The target is a probable Fe(2+)-trafficking protein from Gammaproteobacteria.

Target sequence: MSRTVMCRLHKEELPGLAKPPFPGARGEDIFQNISQKAWDEWQHHQTMIINERHLNMMDAKDRKYLMGEMDKYFAGEEFEQAEGYVPPSE

Starting antibody Fv, with heavy (H:) and light (L:) chains each numbered sequentially: VH: EVQLQQSGTVLARPGASVKMSCEASGYSNHVYDKHWVKQRPGQGLEWIGAIAPHPTHDSYIQKFKGKAKLTAVTSTTSVYMELSSLTNEDSAVYYCTLVDIFDGPFYWGQGTLVTVSA VL: EIVLTQSPVTLSVTPGDSVSLSCRASRDIDDDLHWFQQTSHESPRLLIKYHTEQDSGIPSRFSGSGSGTDFTLSINSVETEDFGMYFCQQQENKPHTFGGGTKLEIK

Backbone model:
Amino acid sequence: MSRTVMCRLHKEELPGLAKPPFPGARGEDIFQNISQKAWDEWQHHQTMIINERHLNMMDAKDRKYLMGEMDKYFAGEEFEQAEGYVPPSE
Amino acid sequence: EVQLQQSGTVLARPGASVKMSCEASGYSNHVYDKHWVKQRPGQGLEWIGAIAPHPTHDSYIQKFKGKAKLTAVTSTTSVYMELSSLTNEDSAVYYCTLVDIFDGPFYWGQGTLVTVSA
Amino acid sequence: EIVLTQSPVTLSVTPGDSVSLSCRASRDIDDDLHWFQQTSHESPRLLIKYHTEQDSGIPSRFSGSGSGTDFTLSINSVETEDFGMYFCQQQENKPHTFGGGTKLEIK
């Protein structure tokens, strides 16, 4: 995997995904602009949302909710650090 | 490209059980469900149920409760369906589909033919 | 459980005719209605997703319309490869039910 992207979230050149994670405009945007690192972080966050909210992906309401959360995650996070985030002490 | 590869044709006797598999490749989103669909010869499509490999979500098998059992292997992208107490009514093609949370069930396996005969 | 009723059950036409296939839901399913084509003993092929969105690579003669409970698949100028079965499916709620299908056959 030699491909890199300018990651929207981390604001640096990082390894990108090998292919779009799913078809369509959202998948293509992630392929072009989101690093594998950021995608993996979202996958973990996605799982936490599903468990905390007890979402059922077989229901359209819950899919729409999760899709909205993903859009916010990849759109809003590129400009600001999360409120209250504290970098590791080093 | 996403591919769903299903196991081969099964010939079975009434009262037996059959277990079939569906393996996805080329899909990188960890949150997905695999769904199963039944089609008897010359008949329509019938939704059986679904299972998520992780995080664990309840899959619901409505009219097939007790007939079909879905299992997943969390270390691979493989899902299994076991049909028990087979009758002639279970003779059908069984399709596996992968449901993307944004685009719906747009990936279909090639189908597994099950024939139940005495 | 949401029931999808497709009509007509069979539609006999000549190539070049334009046709409309109906799918009616027992309750409001918003835009979560999808159309599939099955012209052989192979897996169904997606034509229209989310009631109006044509899938990639599908000929422009296929179009979808409607919303809520009444949905239509339109085929403008039927071609010989279009004969076969057409199914609608909803994914608004589990179980993700299918309609009974419409057979498009040559007159």
């Amino acid at each position: 995997m030699s491909r890199t992207v300018m990651c929207r979230l981390h604001k640096e050149e990082l390894p990108g995904l090998a292919k779009p994670p799913f078809p369509g405009a959202r998948g293509e945007d992630i392929f072009q602009n989101i690093s594998q690192k950021a995608w993996d972080e979202w996958q973990h966050h996605q799982t936490m949302i599903i468990n905390e909210r007890h979402l059922n992906m077989m229901d359209a309401k819950d899919r729409k909710y999760l899709m909205g959360e993903m859009d916010k995650y990849f759109a809003g996070e590129e400009f600001e650090q999360a409120e209250g985030y504290v970098p590791p002490s080093e | 490209e996403v591919q769903l590869q299903q196991s081969g044709t099964v010939l079975a006797r009434p009262g037996a059980s059959v277990k079939m598999s569906c393996e996805a490749s080329g899909y990188s989103n960890h949150v997905y469900d695999k769904h199963w669909v039944k089609q008897r010869p010359g008949q329509g499509l019938e939704w059986i149920g679904a299972i998520a490999p992780h995080p664990t979500h309840d899959s619901y098998i409505q009219k097939f409760k007790g007939k079909a059992k879905l299992t997943a292997v969390t270390s691979t992208t493989s899902v299994y369906m076991e049909l028990s107490s087979l009758t002639n009514e279970d003779s059908a093609v069984y399709y596996c589909t992968l449901v993307d949370i944004f685009d719906g069930p747009f990936y279909w396996g090639q189908g597994t033919l099950v024939t139940v005969s005495a | 459980e949401i029931v999808l009723t497709q009509s007509p059950v069979t539609l006999s036409v000549t190539p070049g005719d334009s046709v409309s296939l109906s799918c009616r839901a027992s309750r409001d399913i918003d835009d979560d209605l999808h159309w599939f084509q099955q012209t052989s003993h192979e897996s169904p092929r997606l034509l229209i997703k989310y009631h109006t969105e044509q899938d990639s690579g599908i000929p422009s003669r296929f179009s979808g319309s409607g919303s809520g409970t009444d949905f239509t698949l339109s085929i403008n100028s039927v071609e010989t490869e279009d004969f076969g079965m057409y199914f609608c499916q909803q994914q608004e709620n589990k179980p993700h039910t299918f309609g009974g299908g419409t057979k498009l056959e040559i007159k």

All structures and binding effects described here were computed, and none was measured.

Step 1 was H:H35V/H:D58M/H:D103Y. H:H35 and H:D58 grazed the target's M58, and H:D103 grazed its P23 (target residues carry no prefix). The variant underperformed the starting design in silico and was dropped. It could not be placed reliably on the target, so the cause is unclear, although these residues may have mattered more than their light contacts suggested.

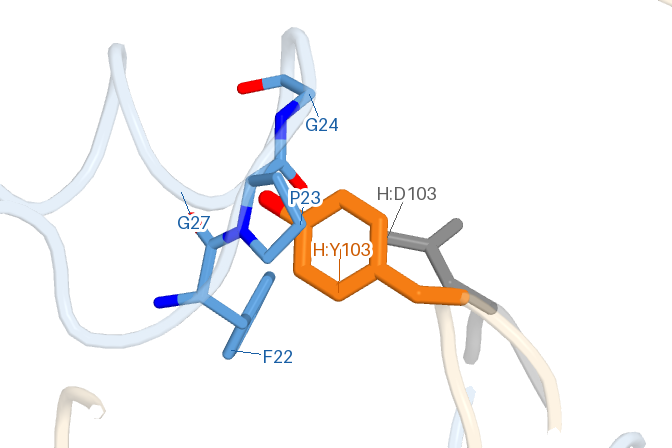
H:D103Y near F22, P23, G24 and G27, with the variant laid onto the earlier design's pose, the old side chain gray, the new one orange and the target blue. Each close-up shows one of several predicted models, with close polar atoms joined by dashes; the description keeps to bonds found in a majority of the models.

Step 2 tried H:D33S/H:P55Q/H:F102M. H:D33 brushed M57 and M58, H:P55 lay against T47 and N51, and H:F102, in CDR-H3, sat among F22, M67 and M70. Predicted affinity was about the same, and the parent stayed. H:S33 still brushed M58, while H:Q55 met I50 and hydrogen-bonded to the L55 backbone. H:M102 kept the phenylalanine's partners and added L66, suggesting that another large, nonpolar side chain can serve this patch.

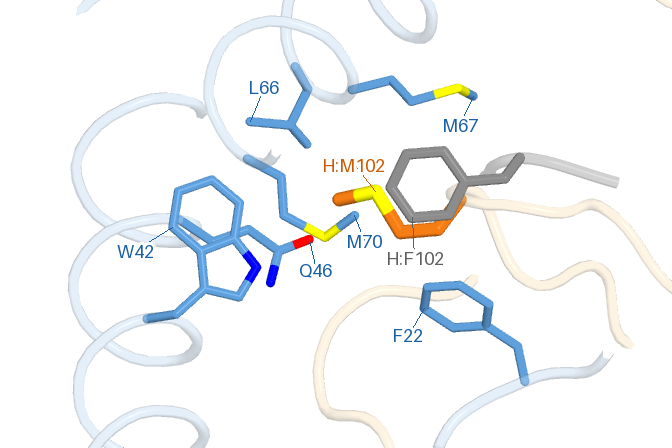
H:F102M with the target's F22, W42, Q46, L66, M67 and M70.

In step 3, H:F102V/L:D30Q/L:N93Y changed that same phenylalanine, an aspartate salt-bridged to K64 and an asparagine hydrogen-bonded to D59. The set was predicted to impair binding severely and was discarded. No dependable pose emerged. Valine has much less reach than phenylalanine and glutamine lacks aspartate's charge, so several contacts may have failed together.

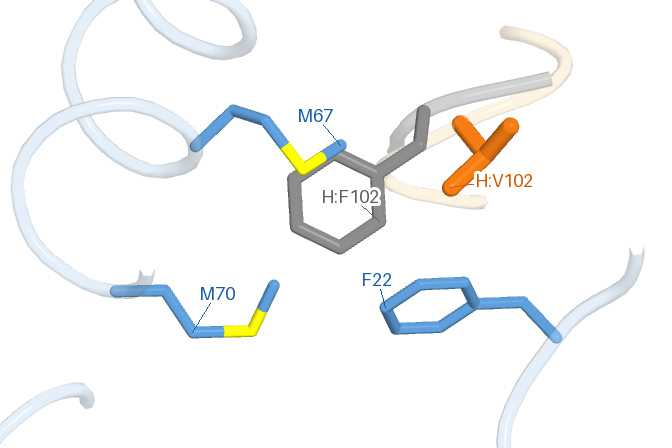
H:F102V with the target's F22, M67 and M70.

Step 4 combined H:D33S/H:A52Y/L:D32E. H:D33 was only just in reach of M57 and M58, H:A52 had no consistent partner, and L:D32 formed a salt bridge with R63. This variant outperformed the parent in silico and replaced it.

H:S33 made no lasting contact, but H:Y52 extended from CDR-H2 onto I50 and M57. L:E32, longer than aspartate by a methylene, bridged both R63 and K64 and rested on A60. Its neighbor L:D31 also paired with K64, while H:N29 lost a hydrogen bond to Q46. Added nonpolar contact and better charge pairing are both plausible reasons, though no mutation can be credited alone.

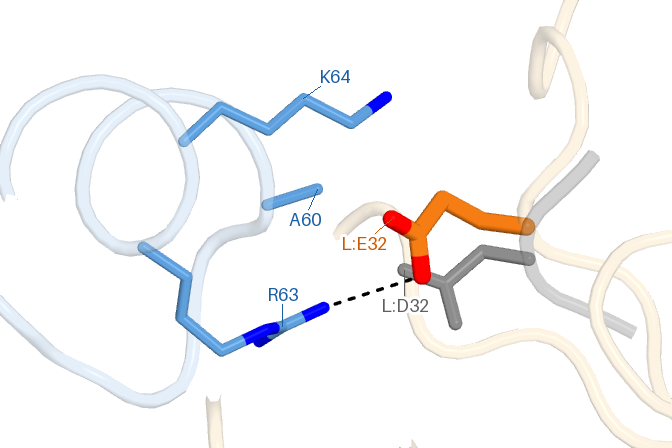
L:D32E with the target's A60, R63 and K64.

Step 5 made the single mutation H:Y52R, replacing the ring that covered I50 and M57. Predicted affinity held level, and the tyrosine stayed. Arginine kept M57 but gave up I50, and L:K94 lost a backbone hydrogen bond to D59. Arginine's long aliphatic stem may have stood in for part of the ring.

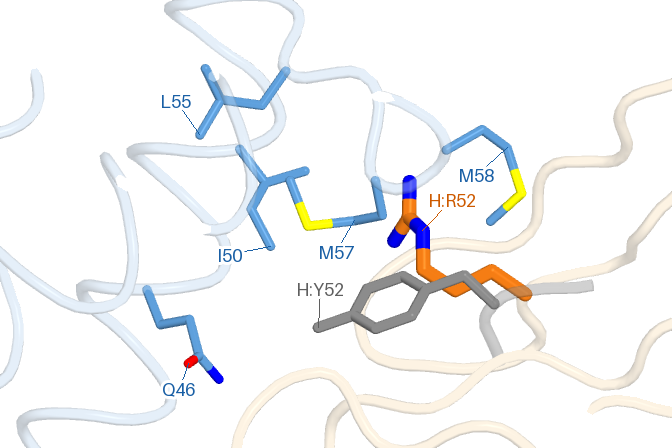
H:Y52R with the target's Q46, I50, L55, M57 and M58.

Step 6 was H:Y52L/H:I101Q/L:Q91E. Besides the tyrosine on I50 and M57, it changed H:I101, which leaned on M57, R63 and L66, and L:Q91, which had a backbone hydrogen bond with R63. The result was inferior by the score and was not kept.

The pose moved. H:L52 met M57 and M58, H:Q101 kept L66 and hydrogen-bonded to Q46, and L:E91 paired with R63. But the L:E32–R63 and L:D30–K64 salt bridges disappeared, as did the backbone bond between L:E92 and A60. The added acid may have competed with an existing one, or the polar residue at H:101 may have unsettled the fit.

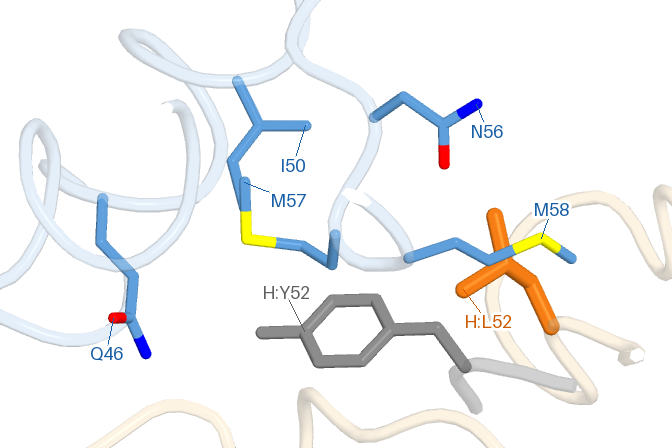
H:Y52L with the target's Q46, I50, N56, M57 and M58.

Step 7 tested H:D100N, at a CDR-H3 residue that only skimmed F22. It was predicted to improve binding greatly, and the variant became the parent. Asparagine skimmed F22 just as lightly, so its own contacts do not explain the gain. The new contacts were elsewhere: the H:G26 backbone bonded to K19, H:V31 met W39, and H:H57 met M57. Removing a charge beside a nonpolar surface, with little change in shape, may have let the heavy-chain loops settle more closely.

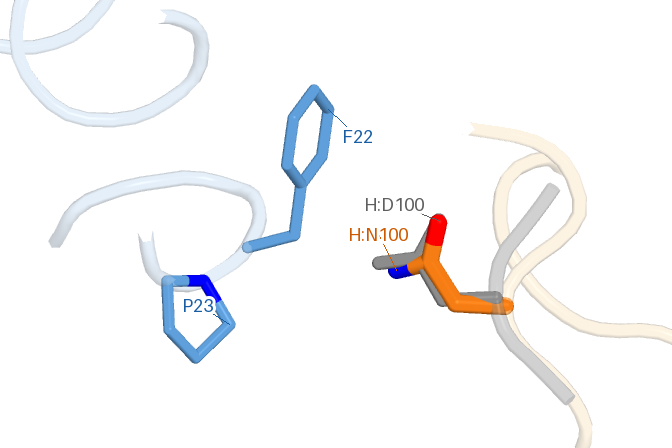
H:D100N with the target's F22 and P23.

Step 8 introduced H:H30V/H:H54F/H:P55N. H:H30, in CDR-H1, lay against Q43 and hydrogen-bonded to it, with a further backbone bond to Q46. H:H54 grazed T47 and I50, and H:P55 rested on T47, I50 and N51. Predicted affinity was lower, so the parent stood.

H:V30 lost the Q43 hydrogen bond, and H:F54 merely brushed N51. H:N55 kept I50 and bonded to the L55 backbone but let go of T47 and N51. The losses at either H:30 or H:55 could have been responsible.

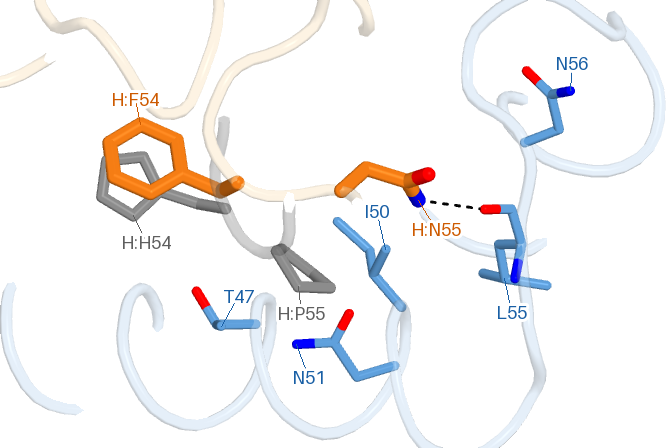
H:P55N and H:H54F with the target's T47, I50, N51, L55 and N56.

Step 9 took H:H54F alone, changing the histidine at the edge of T47 and I50. The score was essentially unchanged, and the mutation was not adopted. Phenylalanine made the same glancing contacts, which suggests it was not the main problem in step 8.

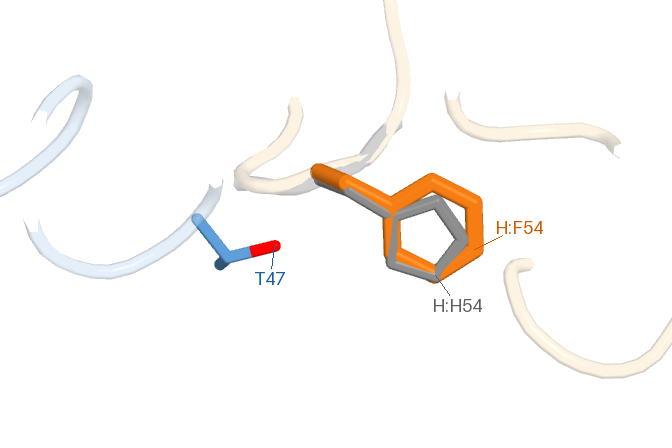
H:H54F with the target's T47.

Step 10 was H:H54F/L:Q54R/L:K94S. H:H54 was again the peripheral histidine, and L:Q54 had no regular contact. L:K94 lay along N56 and M58 and held D59 through both a salt bridge and a backbone hydrogen bond. The variant matched the parent in silico without displacing it.

H:F54 stayed peripheral, L:R54 found no partner, and L:S94 kept only the backbone bond. The lysine's contacts thus looked dispensable, perhaps because an exposed salt bridge gains little over contact with water.

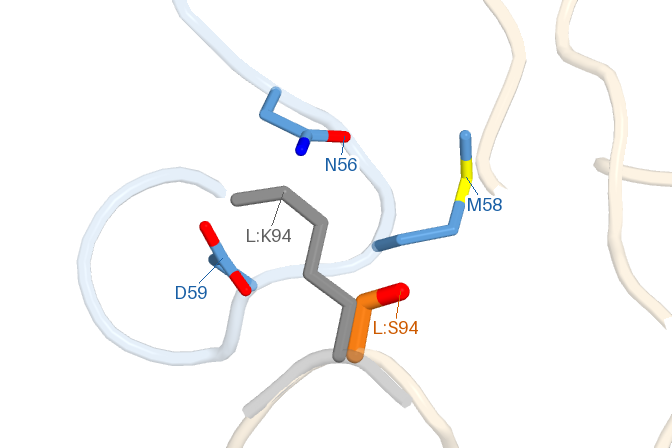
L:K94S with the target's N56, M58 and D59.

In step 11, the mutations were H:S28H/H:H30S/L:D31V. H:S28 grazed Q43, H:H30 engaged Q43 and Q46, and L:D31 paired with K64. This combination underperformed in silico and was set aside.

H:H28 gained contacts with L17, P21 and W39. However, H:S30 kept only the backbone bond to Q46, L:V31 lost hold of the target, and the H:P55–N51 and H:H57–M57 contacts lapsed. The new surface apparently could not make up for these losses.

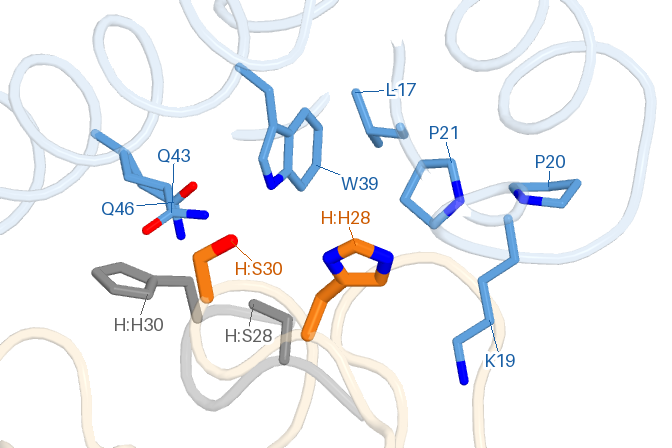
H:H30S and H:S28H with the target's L17, K19, P20, P21, W39, Q43 and Q46.

Step 12 isolated H:H30V, at the histidine that bonded to Q43 and Q46. The mutation was predicted to impair binding and was rejected. Valine still touched Q43 and kept the backbone bond to Q46, but its side chain cannot form hydrogen bonds. The missing bond to Q43 is the likely cost, and it was also absent in steps 8 and 11.

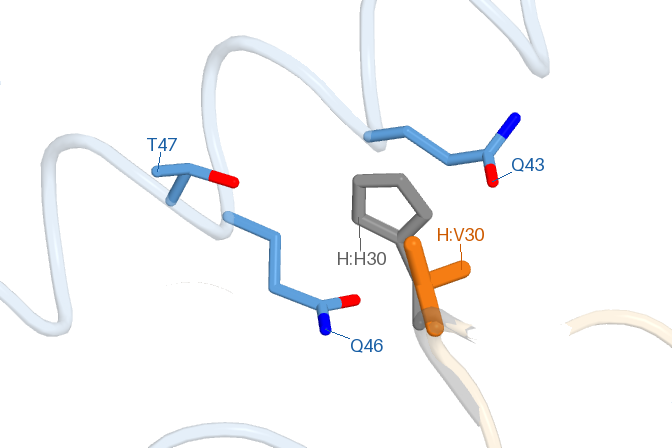
H:H30V with the target's Q43, Q46 and T47.

Step 13 tried H:Y107L, at a CDR-H3 tyrosine in faint contact with P23. Predicted affinity was much the same, and the parent was retained. Leucine made no lasting contact, H:V31 slipped off F22 and W39, and H:H57 left M57. Since those losses cost little, the contacts gained in step 7 probably do not fully account for that improvement.

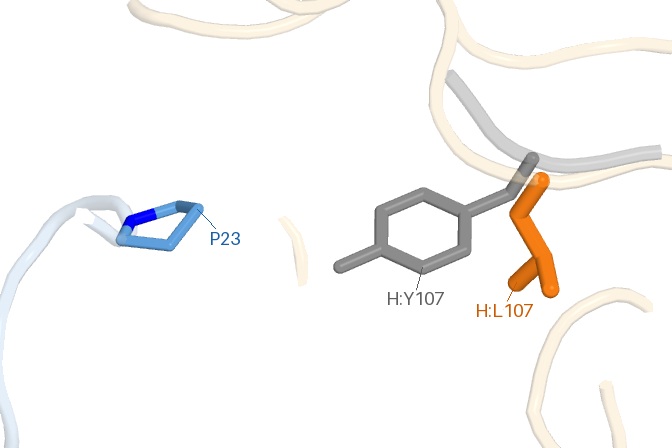
H:Y107L with the target's P23.

Step 14 brought together H:S28R/H:Y32E/H:A50I. H:S28 brushed Q43, H:Y32 brushed F22 and P23, and H:A50 sat against M58. The variant was far inferior by the score and was abandoned.

The antibody shifted on the target. H:R28 grazed P21, H:E32 grazed P21 and F22, and H:I50 stayed on M58. H:Y52 gained a bond to the M58 backbone, but H:H30 lost its bond to Q46 and H:V31 left F22 and W39. An acid near F22 may be unwelcome, as step 7 hinted, though the extra bulk at H:28 or H:50 could also have moved the pose.

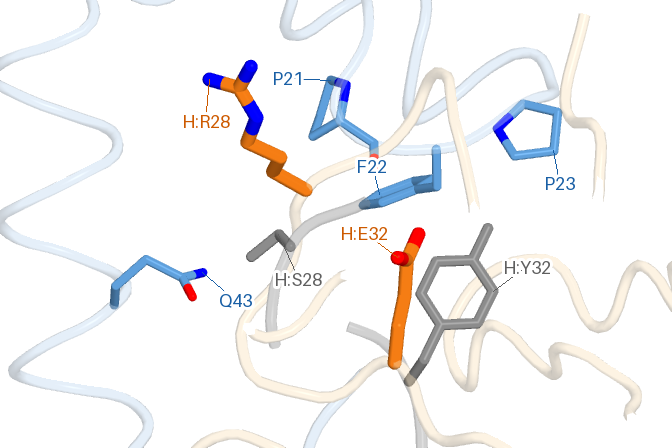
H:S28R and H:Y32E with the target's P21, F22, P23 and Q43.

Step 15 was H:S33G/H:P55I/H:F102Y. H:S33 lightly touched M58, H:P55 covered T47, I50 and N51, and H:F102 nestled among F22, L66, M67 and M70. Predicted affinity fell, and the parent remained.

H:G33 had no stable contact, and H:I55 only skimmed the helix that proline had covered. H:Y102 kept its nonpolar partners and added hydrogen bonds to W42 and Q46, while H:Y52 lost both its own bond to Q46 and its contact with I50. The new hydroxyl may simply have traded one bond for another as CDR-H2 loosened, but the mutations' effects cannot be separated.

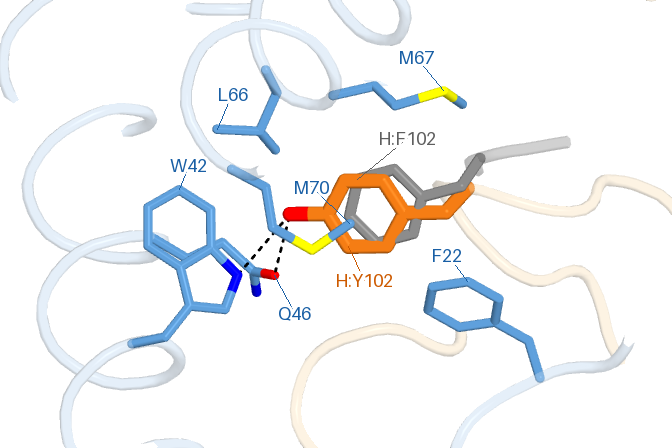
H:F102Y with the target's F22, W42, Q46, L66, M67 and M70.

The best design was the one from step 7, carrying H:D33S/H:A52Y/H:D100N/L:D32E. It had a confidently modelled interface and far higher predicted affinity than the start.

Its sequence: VH: EVQLQQSGTVLARPGASVKMSCEASGYSNHVYSKHWVKQRPGQGLEWIGAIYPHPTHDSYIQKFKGKAKLTAVTSTTSVYMELSSLTNEDSAVYYCTLVNIFDGPFYWGQGTLVTVSA VL: EIVLTQSPVTLSVTPGDSVSLSCRASRDIDDELHWFQQTSHESPRLLIKYHTEQDSGIPSRFSGSGSGTDFTLSINSVETEDFGMYFCQQQENKPHTFGGGTKLEIK

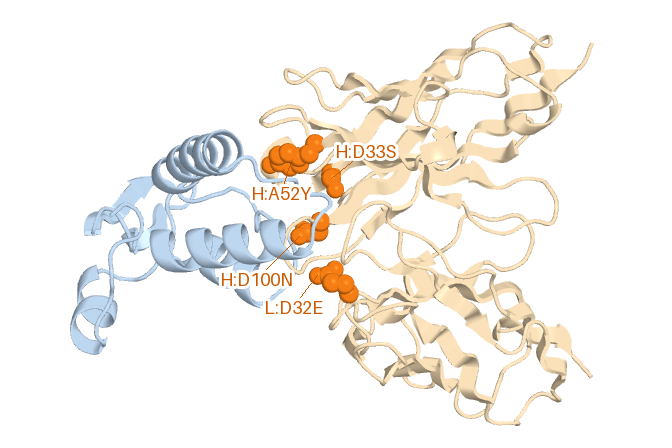
The final complex, with the target pale blue, the binder pale orange and the side chains that differ from the start as orange spheres.

Against this target, the predictions favor a large nonpolar side chain at H:102, facing F22, L66, M67 and M70, with the isoleucine at H:101 beside M57 and R63. They favor a long side chain at H:52 reaching M57, where tyrosine and arginine did about equally well, and a histidine at H:30 that hydrogen-bonds to Q43. Proline at H:55 covered the T47–N51 stretch of helix more fully than its replacements. At H:100, near F22, neutral asparagine was strongly preferred to aspartate.

On the light chain, the favored arrangement has acids at L:30, L:31 and L:32 facing R63 and K64, with CDR-L3 hydrogen-bonding along M58, D59 and A60. H:54, H:107 and the L:94 side chain appeared tolerant of the changes tried.

The clearest thing to avoid is losing the hydrogen bond to Q43. On weaker evidence from combined mutations, the predictions also discourage shrinking H:102, removing the CDR-L1 acids, adding another acid at L:91 or placing one near F22. New contacts did not lift the score when established ones were lost in exchange.